# A nanobody against a PepSY-like protein

Our starting design is a 114-residue nanobody that sits across a helical stretch and the adjoining loop of a PepSY-like domain-containing protein from Terrimonas ferruginea. All structures and binding effects here are computed, and none has been measured.

Target sequence: MKKILLLLLLPLFLLTSCEKEKTIDADDLPASANGFVDTHFPNEGITQVTRVWDDLRISYKVYLTNGARLDFNRQGDIIEMQCHSGLPDSVFPLLVLDYVRTHYPGVFIRGWERDHEIREVKLSNGLKLEFDKHGNFLRIDD

Starting nanobody: QVQLVESGGGLVQAGGSLRLSCAASGSILSKYRMGWYRQAPGKQRELVAAINGNGTITYADSVKGRFTLSRDNAKNTVYLQMNSLKPEDTAVYYCNVRNYGRYWGQGTQVTVSS

The two are predicted to dock like this:
């Protein structure tokens, strides 16, 4: 009796979980997000697009052929980027690039995230640096 | 494998017009994002315009209002109508298809004389 009831509930729970994340066509991305990929990742294809519904917010996770993951908000603005082999220079302000190259020679940037006025940069050596939206260095974040 | 053939490039005076064509071959192209990139000497390749399978178009800011991208799905061909051409538009123009990878044409030269 209890085992049969648990089996009947499992399919309903899976259906609820599927609604929070859905694989979608790249054509359904905001135009600015498709343009961002074309501009900064011209040698990469898109392997998957996931629309995420979380806390009444829609976002998009875009996976590229080089293993990069790009997150966009509903409007198609970039909010997070990760690439283990390194992110392209074209996605960063020159001040950020100059700071990293000056203080961390031989280290490359593999992560970026924005939160209000703060831009967090993750380096290949594991350090996290915080910059303002204009590219001025603020602090090292442990 | 996808083959892309560009045509329609050439020499034109500033203020003139050209129409570029890109014909795609192969079985995979009817719904993929197609577009045009350009590369001037000493510069990086940049997006000019691209169209989704659903018809949504993206233009670079530098060409908005002057260039028009269109697609003929029956012919697997995209067209770039370039009006009010400027010397800054001088570049090699490349056709591109984006799907699970990227495919490039050979390029066609556009030269705009002042």
């Amino acid at each position: 009796m209890k085992k049969i009831l648990l089996l009947l509930l499992l399919p309903l729970f899976l259906l609820t979980s599927c609604e929070k994340e859905k694989t979608i066509d790249a054509d359904d991305l905001p135009a600015s997000a498709n343009g961002f990929v074309d501009t900064h990742f011209p040698n990469e294809g898109i392997t998957q697009v996931t629309r995420v519904w979380d806390d009444l917010r829609i976002s998009y996770k875009v996976y590229l052929t080089n293993g990069a993951r790009l997150d966009f908000n509903r409007q198609g603005d970039i909010i997070e980027m990760q690439c283990h082999s390194g992110l392209p220079d074209s996605v960063f302000p020159l001040l950020v690039l100059d700071y990293v190259r000056t203080h961390y020679p031989g280290v490359f940037i593999r992560g970026w995230e924005r939160d209000h006025e703060i831009r967090e940069v993750k380096l290949s050596n594991g350090l996290k640096l915080e910059f303002d939206k204009h590219g001025n260095f603020l602090r090292i974040d442990d | 494998q996808v083959q892309l053939v560009e045509s329609g490039g050439g020499l034109v005076q500033a203020g003139g017009s050209l129409r570029l064509s890109c014909a795609a071959s192969g079985s995979i192209l009817s719904k993929y994002r197609m577009g045009w990139y350009r590369q001037a000497p000493g510069k990086q390749r940049e997006l000019v315009a691209a169209i989704n399978g659903n018809g949504t178009i993206t233009y670079a800011d530098s060409v908005k209002g002057r260039f028009t991208l269109s697609r003929d799905n029956a012919k697997n061909t995209v067209y770039l109508q370039m009006n009010s051409l400027k010397p800054e538009d001088t570049a090699v123009y490349y056709c591109n298809v984006r799907n699970y990878g990227r495919y490039w044409g050979q390029g066609t030269q556009v030269t705009v004389s002042s």

Numbering runs sequentially along each chain, without an antibody scheme. The binder's R33, in CDR1, and R98 and R102, in CDR3, form salt bridges with target D38, which framework residues Y37 and L47 also touch. CDR2 meets target D27, while CDR3 follows the target from P42 to T47.

## The helical face and its edge

What would you expect if the binder took on N52H and R98M? Expect far weaker binding than at the start. Binder N52 rests against target D27, and R98 pairs with target D38 while hydrogen-bonding to N34. Methionine cannot supply that charge, a plausible cost, but the variant has no reliable modelled position and neither mutation is isolated.

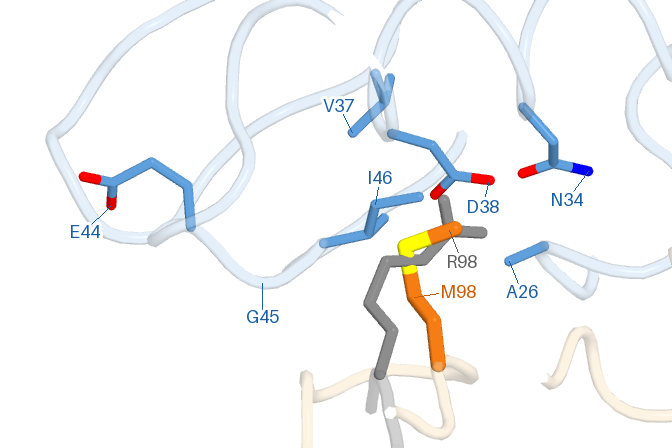
R98M near target N34, D38 and I46, with the old side chain gray, the new one orange and target residues blue. Each close-up shows one of several predicted models, with close polar atoms joined by dashes; only those that persist from model to model count as bonds in the text.

What do R33Y and G101E do to the strength of the complex? They are predicted to weaken it greatly. Binder R33 lies against target N34 and D38, whereas G101 only grazes target G45. No convincing complex emerges, perhaps because removing a positive charge and adding a negative one both suit this acidic surface poorly.

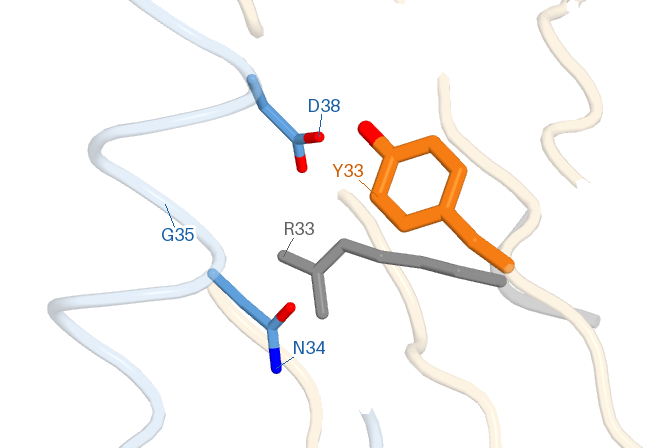
R33Y laid onto the earlier pose, beside target N34, G35 and D38.

Would Y100S with G101V be a step backward? No, the prediction is a step forward, and this variant becomes the current lead. Binder Y100 packed against target T47; the smaller serine only brushes target G45, I46, T47 and T65. V101 grazes target G45 as glycine did, and binder Y37 loses its hydrogen bond to the target's D38 backbone. These contacts do not explain the gain, and neither mutation can claim it alone.

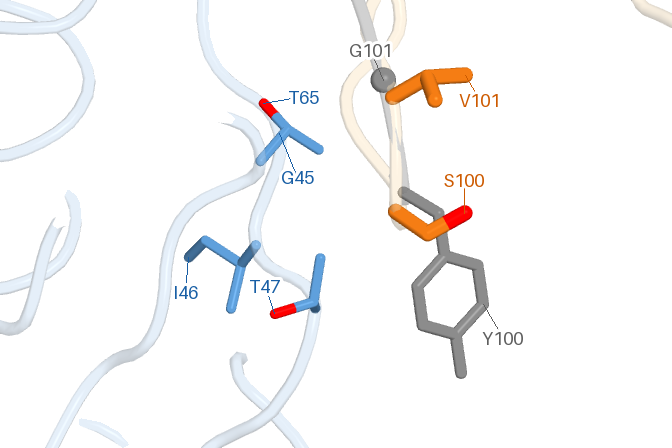
Y100S and G101V beside target G45, I46, T47 and T65.

## Around the target's D38 and the adjoining loop

How would binding shift with T56Q and R102D? It is computed to fall far below the current lead's. Binder T56 scarcely reaches target A31, but R102 pairs with target D38 and hydrogen-bonds to the backbone of F41, P42 and E44. Aspartate would probably repel D38 and could not donate those bonds, though the variant cannot be placed with confidence.

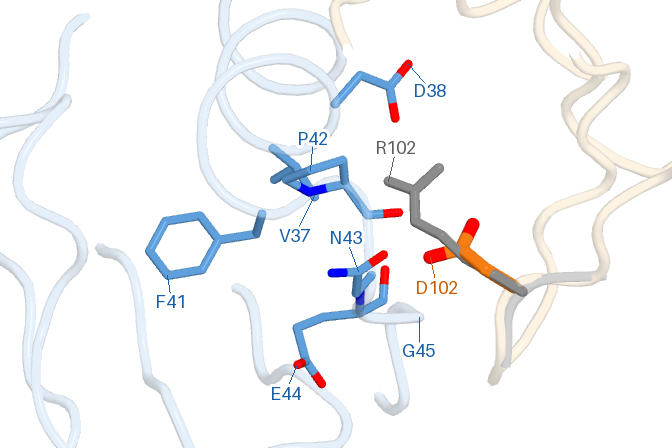
R102D laid onto the earlier pose, near target D38, F41, P42 and E44.

How does a variant with G53N and R102F compare with the current lead? Its predicted affinity falls far short. Binder G53 bonds to target D27 through its backbone, which asparagine could in principle also do. Phenylalanine, however, offers neither the charge nor the hydrogen-bond donors of R102. That seems the likelier cost, although there is no dependable structure to check.

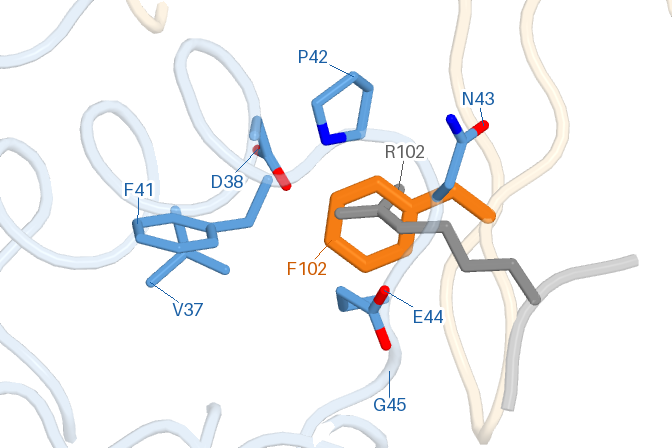
R102F near target D38, F41, P42 and E44.

Assume N54Y and R102T are introduced. Is binding predicted to drop? Yes, steeply. Binder N54 packs and hydrogen-bonds at target D27, where a tyrosine ring may fit poorly. Threonine is neutral and probably too short to link target D38 with the loop as R102 does. Either could matter, and the binding arrangement is left uncertain.

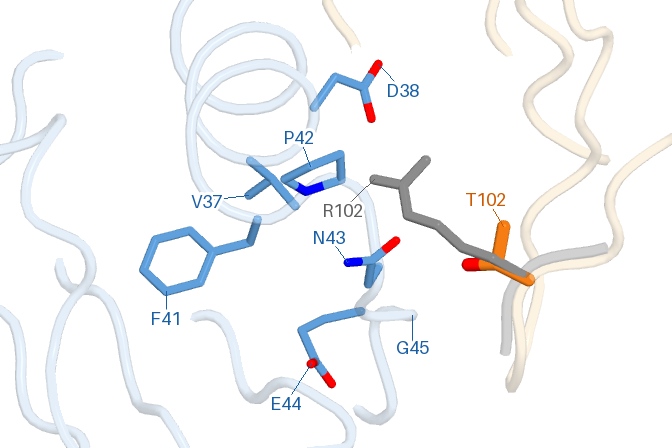
R102T laid onto the earlier pose, near target D38, P42 and E44.

What would you expect from R98M together with S100G? Expect much weaker binding. M98 still packs, against target G45 and I46, but the salt bridge to D38 and hydrogen bonds to N34 are gone. G100, like serine, makes only glancing contact. Binder N99 loses its backbone bond to target I46, and L47 leaves target D38. New contacts from binder W104 to target P42, and R102 to target D38, apparently cannot compensate.

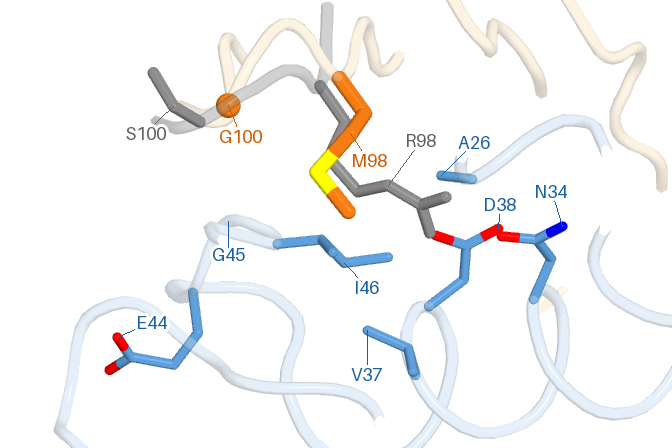
R98M and S100G with target N34, D38, G45 and I46.

What do N99W and R102H do to the complex? They weaken it severely in the prediction. Binder N99 pairs backbone to backbone with target I46, an arrangement a bulky tryptophan might disturb. Histidine, shorter than arginine and mostly neutral, is probably a poor substitute for R102 at target D38. No trustworthy placement is available to separate these explanations.

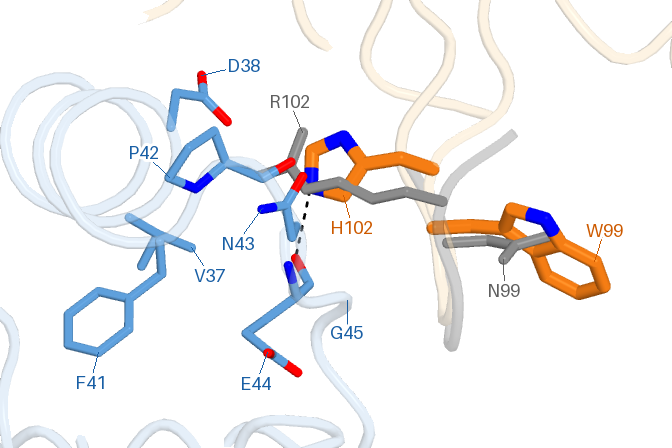
R102H and N99W with target D38, P42, E44 and G45.

Would R98E alone be a step backward? Yes, predicted binding worsens drastically. A side chain that engaged target N34, D38 and I46 gives way to a shorter one of opposite charge, and no clear docking remains. Repulsion from target D38 is a reasonable inference. Since both variants with neutral methionine also fare badly, losing arginine's own bonds probably matters too.

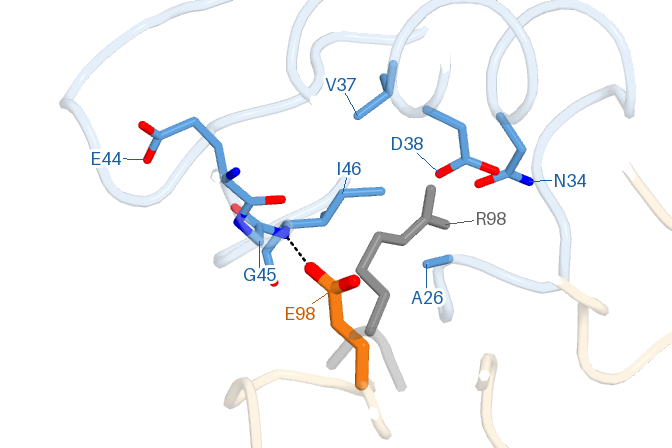
R98E near target N34, D38 and I46.

## The CDR1 and CDR2 side

How would binding shift if the binder took on G53F? It is predicted to strengthen, and G53F joins Y100S and G101V in the current lead. F53 keeps glycine's backbone hydrogen bond to target D27, and binder K31 now packs against target D25. The ring itself shows no packing against the target, so it may act indirectly, by settling the neighbouring binder loops.

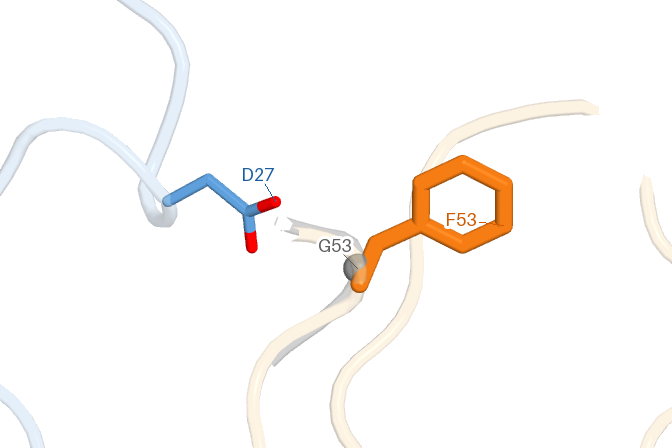
G53F beside target D27.

How does a variant carrying R33Y and S100T compare with the current lead? It falls far short in computed affinity. Binder S100 only skims the target, and threonine adds just a methyl group, whereas tyrosine cannot make R33's salt bridge to target D38. The new contacts are unresolved, but R33Y has now fared badly with two different partners, which casts suspicion on it.

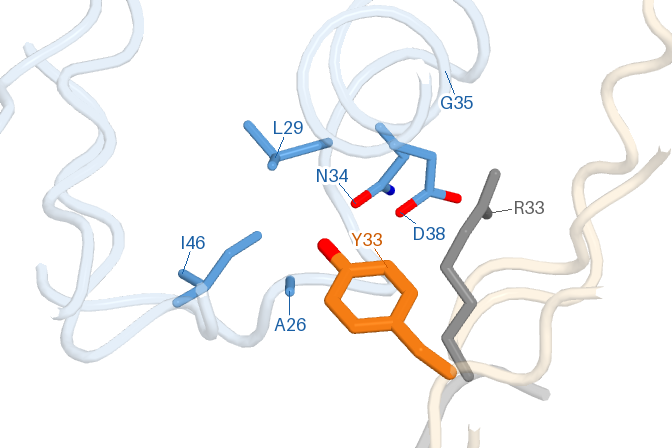
R33Y laid onto the earlier pose, near target N34, G35 and D38.

Suppose N52T is introduced. Is binding predicted to drop? No, it stays about level, and the current lead keeps N52. Threonine packs against target D27 as asparagine does. Binder Y37 regains its bond to the target's D38 backbone, while N54 loses its packing on target D27. Another small, polar side chain seems to serve equally well here.

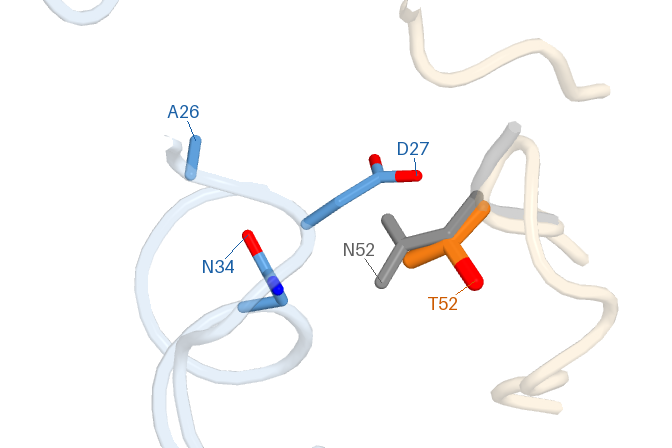
N52T beside target A26, D27 and N34.

What would you expect from N52R? Expect far weaker binding. Binder N52 touches target D27, so a salt bridge sounds attractive, yet the modelled variant finds no settled place on the target. With threonine tolerated, and histidine part of an earlier poor variant, the likely lesson is that this position has little room, even for a complementary charge.

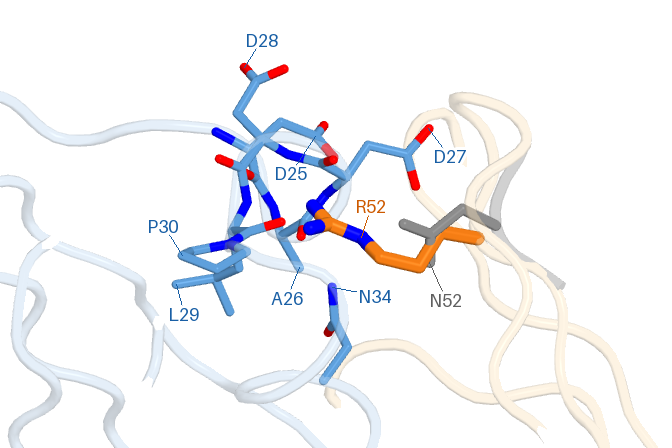
N52R laid onto the earlier pose, near target D25, D27, D28 and N34.

What do R33G and A50D do to binding strength? They cut it sharply in the prediction. Glycine removes the side chain that binder R33 lays against target N34 and D38. Binder A50 just reaches target D38, so aspartate there would bring like charges together. Both could hurt, though the variant's geometry is too uncertain to say.

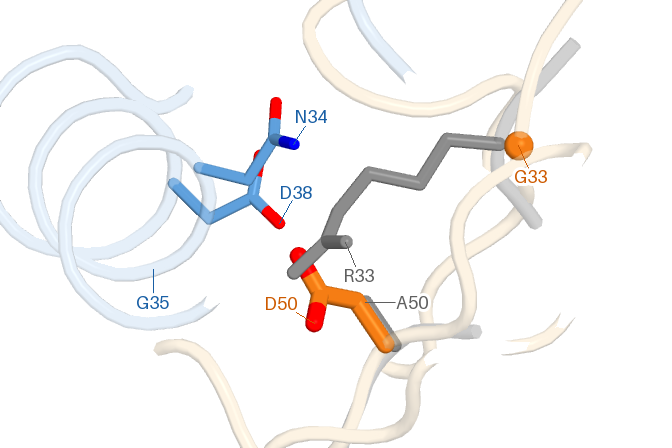
R33G and A50D laid onto the earlier pose, beside target N34, G35 and D38.

## The target's loop from F41 to G45

Would S100T with R102P set the binder back? Yes, predicted binding is much worse. T100 touches the target only lightly, as serine did. P102 still packs against target N43 and E44, but lacks arginine's salt bridge and its hydrogen bonds to the loop. Binder K31, R33 and Y37 also lose packing, while W104 gains a bond to the target's P42 backbone. Merely occupying this site appears insufficient.

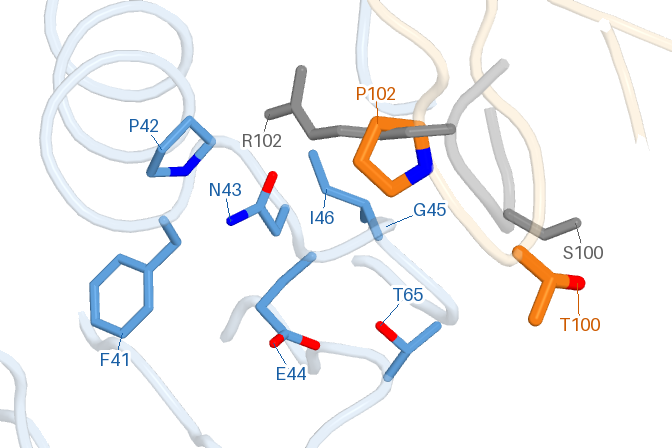
R102P and S100T with target P42, N43, E44 and G45.

How would binding shift with K31N and R102Y? It is expected to weaken greatly. Asparagine shortens and neutralizes binder K31, which lies against target D25. Tyrosine can donate a hydrogen bond but cannot replace R102's charge at target D38. The variant yields no credible complex, and its result matches that of every other variant lacking R102.

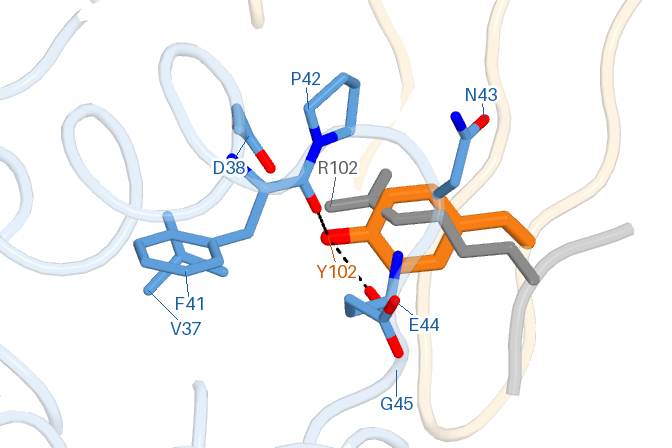
R102Y near target D38, F41, P42 and E44.

## The whole interface

The best design carries G53F, Y100S and G101V. It is predicted to bind far better than the start, with a confidently modelled interface.

Final nanobody: QVQLVESGGGLVQAGGSLRLSCAASGSILSKYRMGWYRQAPGKQRELVAAINFNGTITYADSVKGRFTLSRDNAKNTVYLQMNSLKPEDTAVYYCNVRNSVRYWGQGTQVTVSS

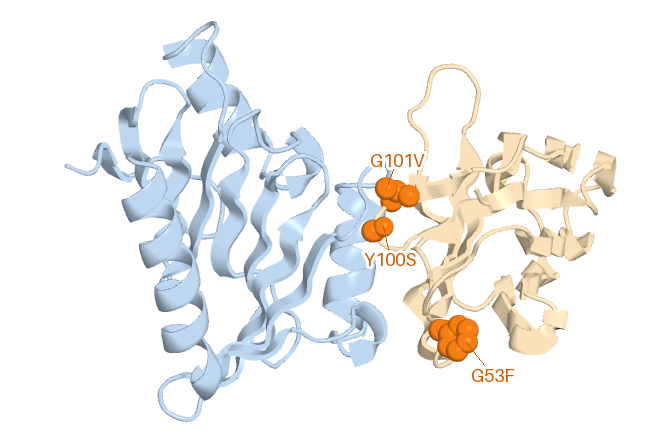
The final complex, with the target pale blue, the binder pale orange and side chains that differ from the start as orange spheres.

What, then, does this target want? The predictions favor arginines at binder positions 33, 98 and 102, gathered around target D38 and supported by framework Y37 and L47. R98 also bonds to target N34, while R102 and N99 hold the backbone of the target's loop. The evidence is most direct for R98, since R33 and R102 change only alongside other mutations.

Near target D27, the predictions favor a small polar residue at binder position 52 and phenylalanine at 53, with N54 supplying hydrogen bonds and K31 resting against target D25. At binder positions 100 and 101, they favor serine and valine as a pair, for reasons the contacts leave open. They argue against trading the three arginines for neutral side chains, placing acidic residues near target D38, or putting a large side chain at position 52.